The target was the bacterial S23 ribosomal protein.

Target sequence: MKITSFTDLDVWKKGREIRIEIYKLCKTLPREEKFVLIDQMKRAAISVTANIAEGFGRYHFKENIQFLRMARGSLYELLDHLITCKDQNFIKEESFKKIEDIIYTNIKMINQFIKYLNGRENTKGN

Starting binder sequence: GEGERRAEAARMDQAAKDIYEEAGDSPEDLFRAQKELFALLSNALGNPDLLRKINAQLDKIERRMQ

Folding the sequences together gives this model.
Amino acid sequence: MKITSFTDLDVWKKGREIRIEIYKLCKTLPREEKFVLIDQMKRAAISVTANIAEGFGRYHFKENIQFLRMARGSLYELLDHLITCKDQNFIKEESFKKIEDIIYTNIKMINQFIKYLNGRENTKGN
Amino acid sequence: GEGERRAEAARMDQAAKDIYEEAGDSPEDLFRAQKELFALLSNALGNPDLLRKINAQLDKIERRMQ
Repeated sequence: MKITSFTDLDVWKKGREIRIEIYKLCKTLPREEKFVLIDQMKRAAISVTANIAEGFGRYHFKENIQFLRMARGSLYELLDHLITCKDQNFIKEESFKKIEDIIYTNIKMINQFIKYLNGRENTKGN
Repeated sequence: GEGERRAEAARMDQAAKDIYEEAGDSPEDLFRAQKELFALLSNALGNPDLLRKINAQLDKIERRMQ
């Protein structure tokens, strides 16, 4: 087995899945939402995978953790936008639950990774 | 299934050992090996036994990086 890129990371692949689902959802939203809600959702979705990829390229665990935290922040931003979509009746309950579940899965993976990296920093001399 | 998951875990364990054994001594080589081990580790976070095995190889790489 050869691991040569951030595209082999399950945490990144899950983020990519979310980005795809968000872009699909955005195609179904009312056109008047293009410049606020849709723009913000796409930016947050792109930020998830971009931050995971950038953290992967860093030499230091502390830097990787910061990028993972930013990716997690973008996932929570997406959850807030999904609630807005639900409040405005832009999304069916099934689609909301599907995307919500994928987002929480990615948050759990990031939390596990951050916890691991923090544990290594502590054992390596603070 | 379960058999497939065990076979994949065994492949990942062997990959971690190979990454360590094949790593060159330069700072760049050791950083590459560390990144490869991080990728395996991030895919093993739900498997504590495998995580421990990958972590052992990462510890050895990091000692060489010092």

All structures and effects on binding were computed from a model's assessment of the interface, and none was measured.

## Trial 1: L41→M

Binder L41, in helix 2, lay against target Y116. The predicted change in binding for L41→M was negligible, and the starting design remained the incumbent. The variant could not be placed reliably on the target, so its contacts offered no explanation.

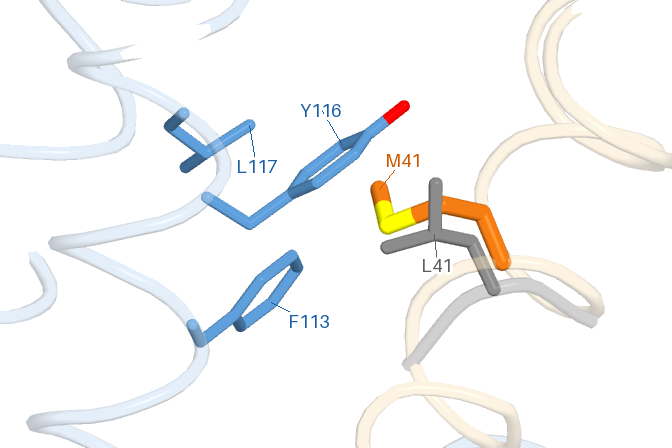
L41→M is shown with the old side chain in gray, the new one in orange, and target F113, Y116 and L117 in blue. In every panel, a dashed line is a polar contact in that particular model; a bond that most other predictions lack is treated as absent in the text.

## Trial 2: L41→M + N55→E

Binder L41 and N55 both touched target Y116, and N55, in helix 3, also hydrogen-bonded to Y116 and R120. Given L41→M + N55→E, the model expected essentially unaltered binding, and neither edit was kept. Both new residues rested on Y116. E55 preserved the hydrogen bond to the tyrosine but lost the one to R120, suggesting that the pair added little to the interface.

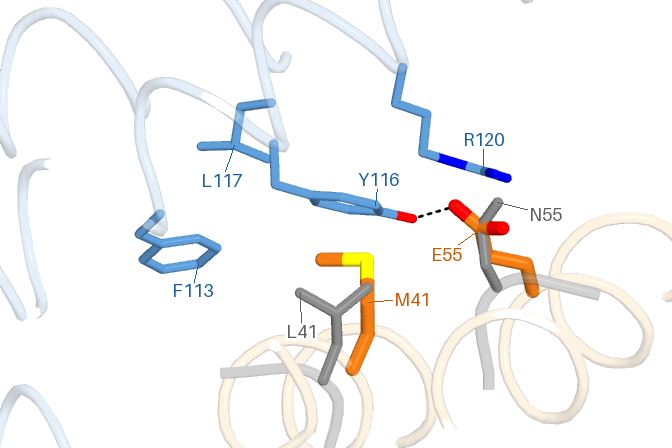
L41→M + N55→E is shown with target F113, Y116, L117 and R120.

## Trial 3: L58→D

Binder L58, in helix 3, rested against target R120. L58→D amounted to a predicted loss for binding and was discarded. No dependable bound arrangement emerged. Although aspartate can pair with arginine, this position probably benefited more from a nonpolar side chain covering the arginine's hydrocarbon stem.

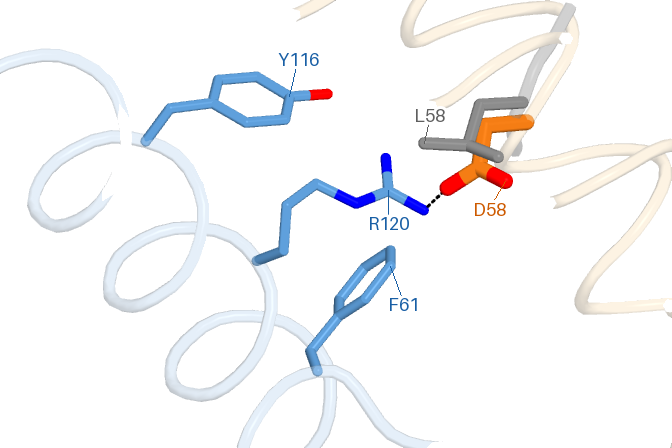
L58→D is shown with target F61, Y116 and R120.

## Trial 4: N55→E

Binder N55, which hydrogen-bonded to target Y116 and R120, was next edited alone. With N55→E, the binder was predicted to bind the target better, and it became the incumbent. E55 kept the packing and hydrogen bond with Y116 and formed a salt bridge with R120, while the backbone of binder L45 gained a hydrogen bond to target Q112. These additions may have helped, but the benefit appeared to depend on context, since the same edit had brought no gain alongside L41→M.

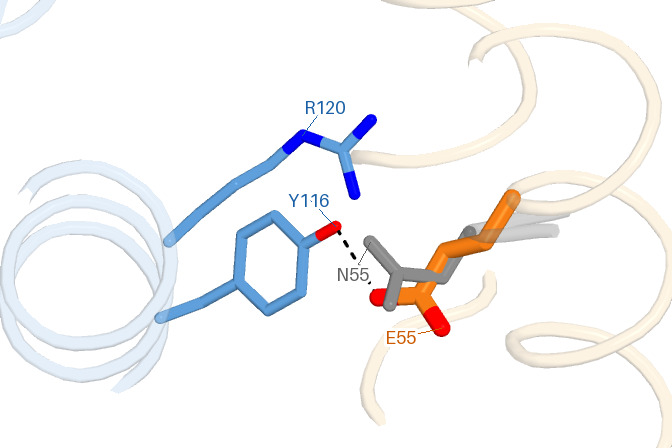
N55→E is shown with target Y116 and R120.

## Trial 5: F38→I + A39→I

In helix 2, binder F38 contacted target F56, F61, F113 and L117, whereas A39 reached only F56. Against the incumbent, the F38→I + A39→I variant was modelled as binding far more tightly, and both edits were carried forward.

I38 retained F61 and F113, and I39 spread across target I3, S5, D8, L9 and F56. Binder A15 and E36 gained contacts with target M1 and I3, respectively, although the backbone hydrogen bond from binder L45 to target Q112 disappeared. The larger side chain at 39 plausibly filled space that alanine had left open, but the contributions of the two edits were not separated.

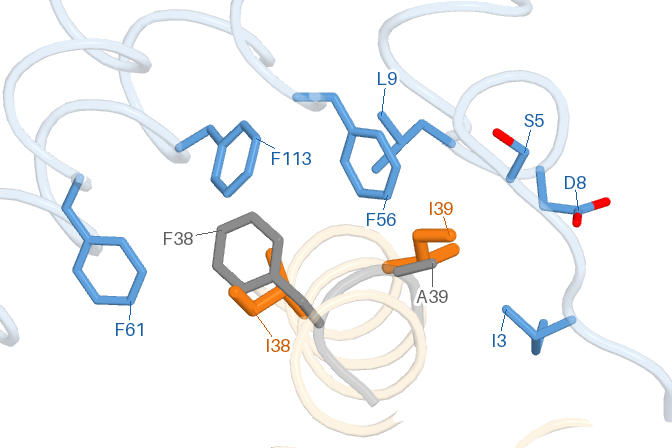
F38→I + A39→I is shown with target I3, S5, D8, L9, F56, F61 and F113.

## Trial 6: L41→A

Binder L41 still leaned on target Y116. The computed change in binding for L41→A was an increase, making this variant the incumbent. Alanine maintained the Y116 contact, and binder E55 regained a salt bridge with target R120. Leucine's extra bulk was apparently unnecessary, and removing it may have let the neighboring side chains settle more favorably around the tyrosine.

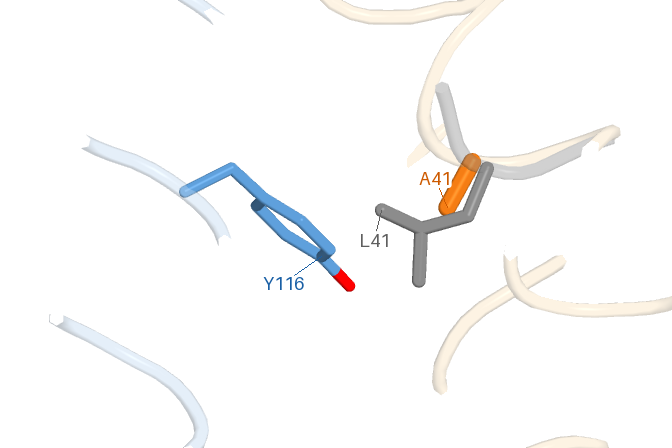
L41→A is shown with target Y116.

## Trial 7: L45→K + E55→W

Binder L45, in the loop after helix 2, touched target Q112 and Y116, while E55 hydrogen-bonded to Y116 and paired with R120. Given L45→K + E55→W, the model expected greatly diminished binding, and the incumbent stood. The variant's position on the target was uncertain. A charge in place of the loop's nonpolar contact, a bulky ring in place of a polar partner, or both could have been responsible.

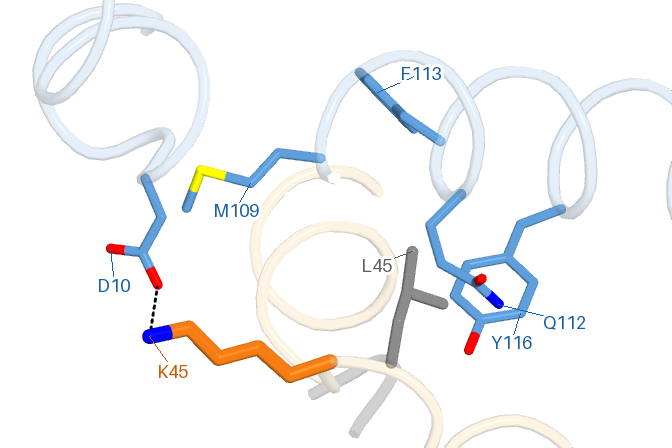
L45→K is shown with target D10, M109, Q112, F113 and Y116.

## Trial 8: E55→Q + D59→L

Binder E55 and D59, both in helix 3, each formed a salt bridge with target R120, and E55 also hydrogen-bonded to Y116. E55→Q + D59→L came out as a modelled loss for binding and was not retained. Q55 lay against Y116 without the hydrogen bond, and L59 only grazed R120. Removing these polar interactions together probably caused the decline, though neither edit could be singled out.

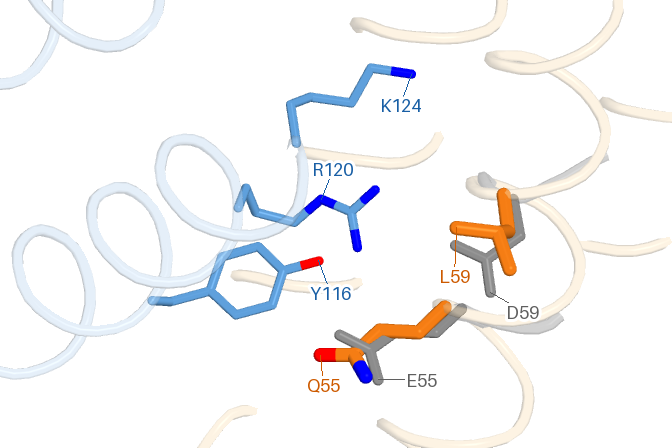
E55→Q + D59→L is shown with target Y116, R120 and K124.

## Trial 9: N43→Y

Binder N43, late in helix 2, hydrogen-bonded to the backbone of target D8 and D10. With N43→Y, the binder was predicted to bind far worse, and the edit was dropped. Tyrosine touched both residues, kept the D8 bond and added one to target K13, but the D10 bond was lost, as was the contact between binder I39 and target S5. The compact amide seemed to fit this stretch of backbone in a way that a long aromatic side chain could not reproduce.

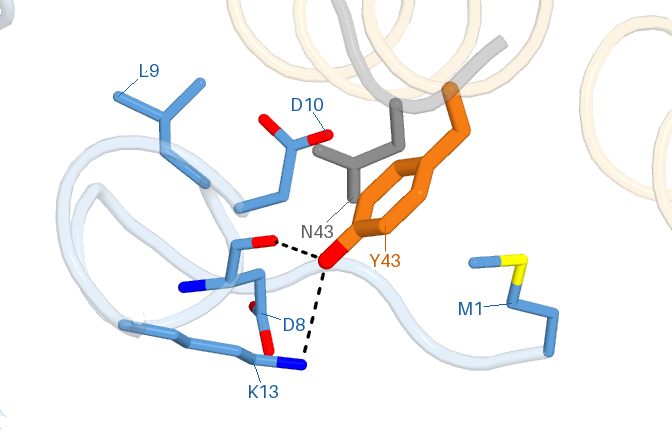
N43→Y is shown with target M1, D8, L9, D10 and K13.

## Trial 10: S42→A

Binder S42, in helix 2, sat against target F113. The S42→A variant and the incumbent were computed to bind about equally, so serine stayed. Alanine made the same contact, which suggested that a small side chain sufficed and that the hydroxyl contributed little.

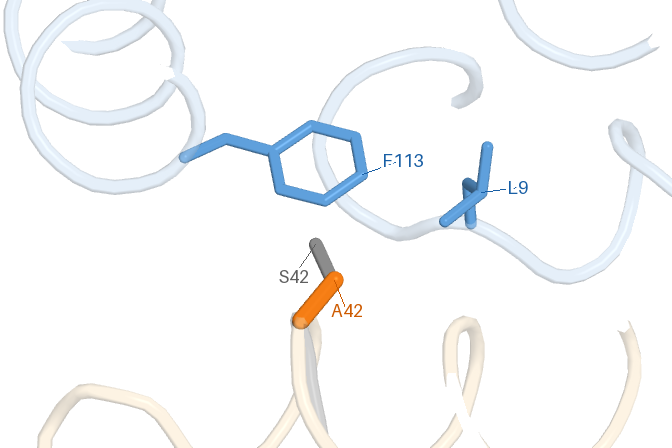
S42→A is shown with target L9 and F113.

## Trial 11: Q34→I + L51→I

Binder Q34, in helix 2, brushed target F61, and L51, in helix 3, rested on target Y116. The predicted change in binding for Q34→I + L51→I was a decrease, leaving the incumbent in place. Neither isoleucine held a consistent contact with the target. Branching closer to the backbone may have kept residue 51 from reaching Y116, although a cost at 34 could not be excluded.

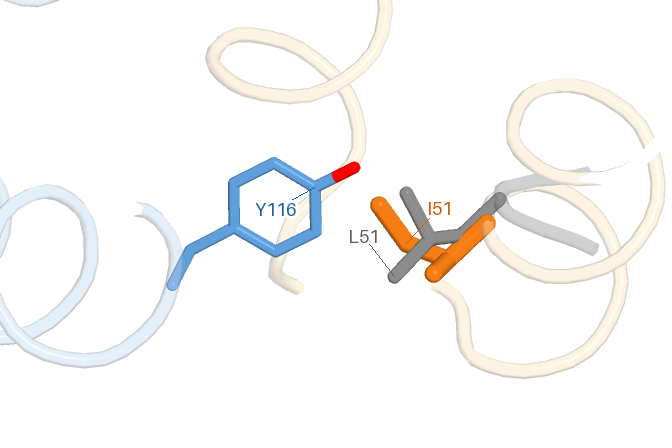
L51→I is shown with target Y116.

## Trial 12: I38→V

Binder I38 contacted target F61 and F113. Given I38→V, the model expected binding to remain much the same, and isoleucine was retained. Valine reached both rings despite having one carbon fewer, so either branched nonpolar residue appeared adequate for this aromatic patch.

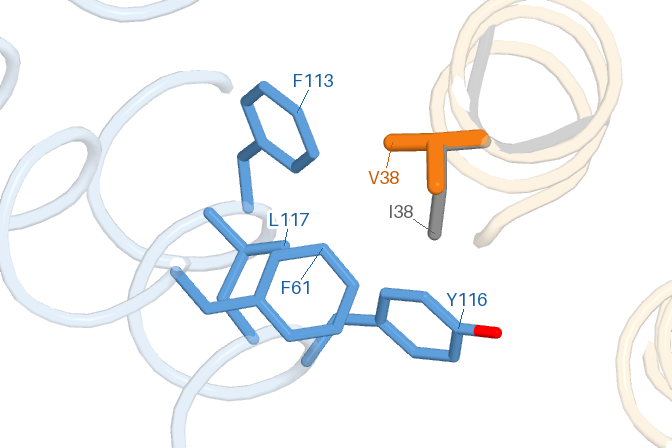
I38→V is shown with target F61, F113, Y116 and L117.

## Trial 13: E36→K + E55→N

Binder E36, in helix 2, touched target I3, while E55 engaged Y116 and formed a salt bridge with R120. E36→K + E55→N represented a predicted gain for binding, and the variant became the incumbent.

K36 still touched I3, and the restored N55 kept the packing and hydrogen bond with Y116 but lacked the salt bridge. These contacts did not explain the gain. Lysine might have complemented acidic target residues such as D8 and D10 at a distance, but E36→K was not tested alone.

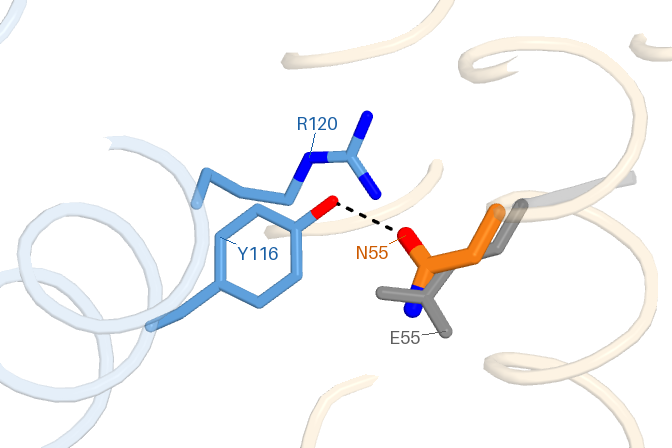
E55→N is shown with target Y116 and R120.

## Trial 14: I39→V

Binder I39 lay among target I3, S5, D8, L9 and F56. With I39→V, the binder was expected to bind about as well as before, and the incumbent was unchanged. Valine kept all of these partners except S5, implying that the S5 contact was dispensable while the nonpolar neighbors stayed covered.

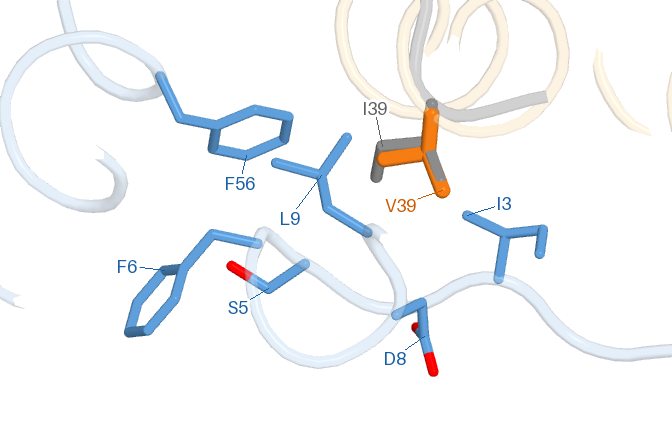
I39→V is shown with target I3, S5, F6, D8, L9 and F56.

## Trial 15: R11→T + S42→R

Binder R11, in helix 1, made only glancing contact with target M1, and S42 abutted target F113. Relative to the incumbent, the R11→T + S42→R variant was modelled as binding far more weakly and was set aside. No reliable complex was obtained. Crowding by a long, charged arginine beside F113 was a plausible cause, although the edit at 11 could also have contributed.

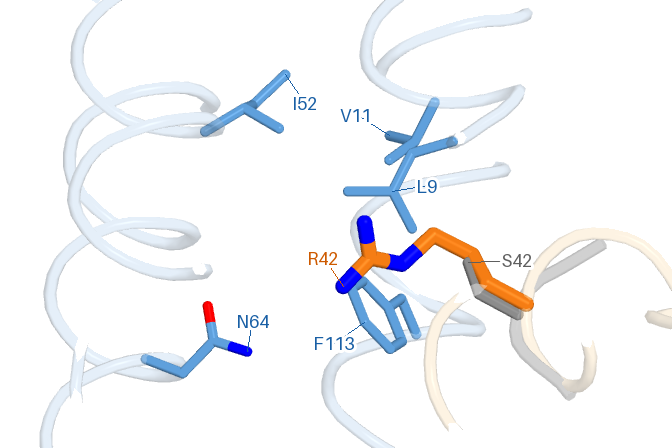
S42→R is shown with target L9, V11, I52, N64 and F113, with the variant superimposed on the earlier design's pose.

## Trial 16: N55→D

Binder N55 rested on target Y116 and hydrogen-bonded to it. The computed change in binding for N55→D was essentially nil, so asparagine remained. Aspartate preserved both interactions and added a salt bridge with target R120. That bridge apparently offered little net benefit here, perhaps because binder D59 and E62 already paired with the same arginine.

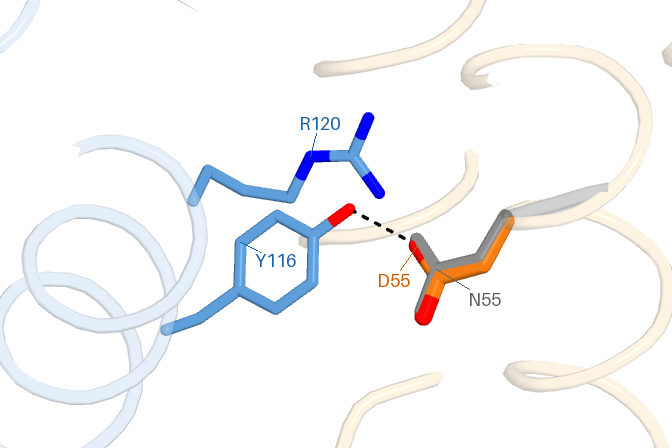
N55→D is shown with target Y116 and R120.

## Trial 17: R11→V + L51→Y

Binder R11 skimmed target M1, and L51 lay against target Y116. Given R11→V + L51→Y, the model expected diminished binding, and neither edit was adopted. V11 settled against M1 and Y51 still met Y116, but binder L45 lost its contact with target F113. The larger ring at 51 may have displaced the loop, though the paired edits left the cause uncertain.

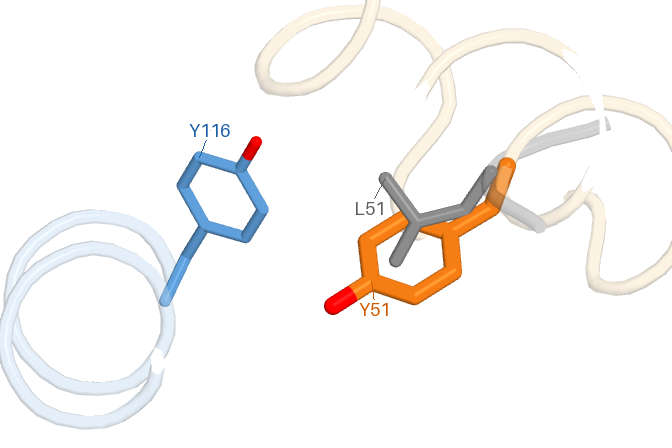
L51→Y is shown with target Y116.

## Trial 18: K35→I

Binder K35, in helix 2, lay along target F56 and hydrogen-bonded to the backbone of F56 and R58. K35→I was a predicted loss for binding and was not kept. Isoleucine maintained the F56 contact but had no side-chain donor for the hydrogen bonds, whose absence probably accounted for the decline.

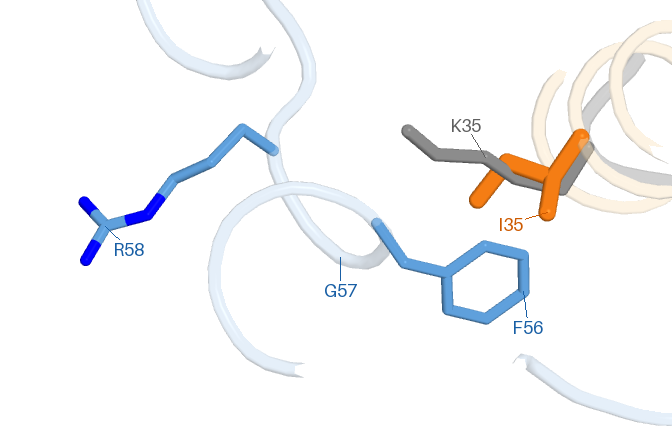
K35→I is shown with target F56, G57 and R58.

## Final design and interface preferences

The best design overall was the incumbent from trial 13. It differed from the start by E36→K + F38→I + A39→I + L41→A and was predicted to bind far better, with a confidently modelled interface.

Final binder sequence: GEGERRAEAARMDQAAKDIYEEAGDSPEDLFRAQKKLIILASNALGNPDLLRKINAQLDKIERRMQ

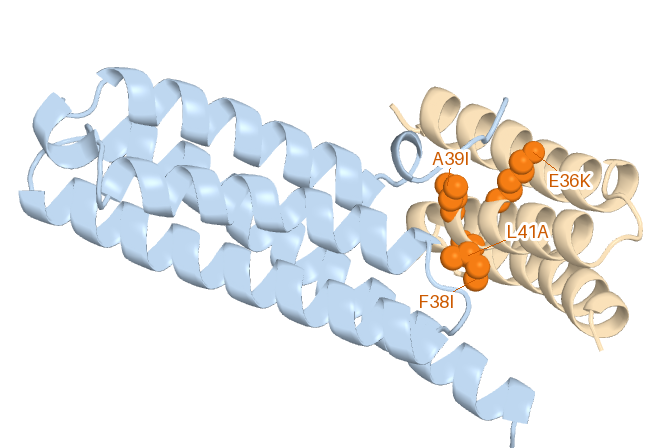
The final complex is shown with the target in pale blue, the binder in pale orange, and side chains that differ from the start as orange spheres.

The predictions favored a nonpolar center on binder helix 2, with isoleucine or valine at 38 against target F61 and F113, and at 39 against target I3, L9 and F56. Small residues suited the adjoining binder positions: alanine at 41, and serine or alanine at 42. On either side, binder K35 and N43 anchored the helix through hydrogen bonds to the target backbone. Lysine at binder position 36 was favored only as part of a pair.

Beyond helix 2, the predictions favored leucines at binder positions 45 and 51 around target Y116, and a hydrogen-bonding partner for that tyrosine at 55, where asparagine, aspartate and glutamate each served. Target R120 was best met by nonpolar L58 together with acidic D59 and E62 on the binder.

The single edits to avoid, by these predictions, were those that sacrificed hydrogen bonds to the target backbone at binder positions 35 or 43, or put aspartate at 58. Paired edits also argued, less directly, against bulk at 42 or 55, charge at 45, replacing leucine at 51, and removing the acids at 55 and 59 together.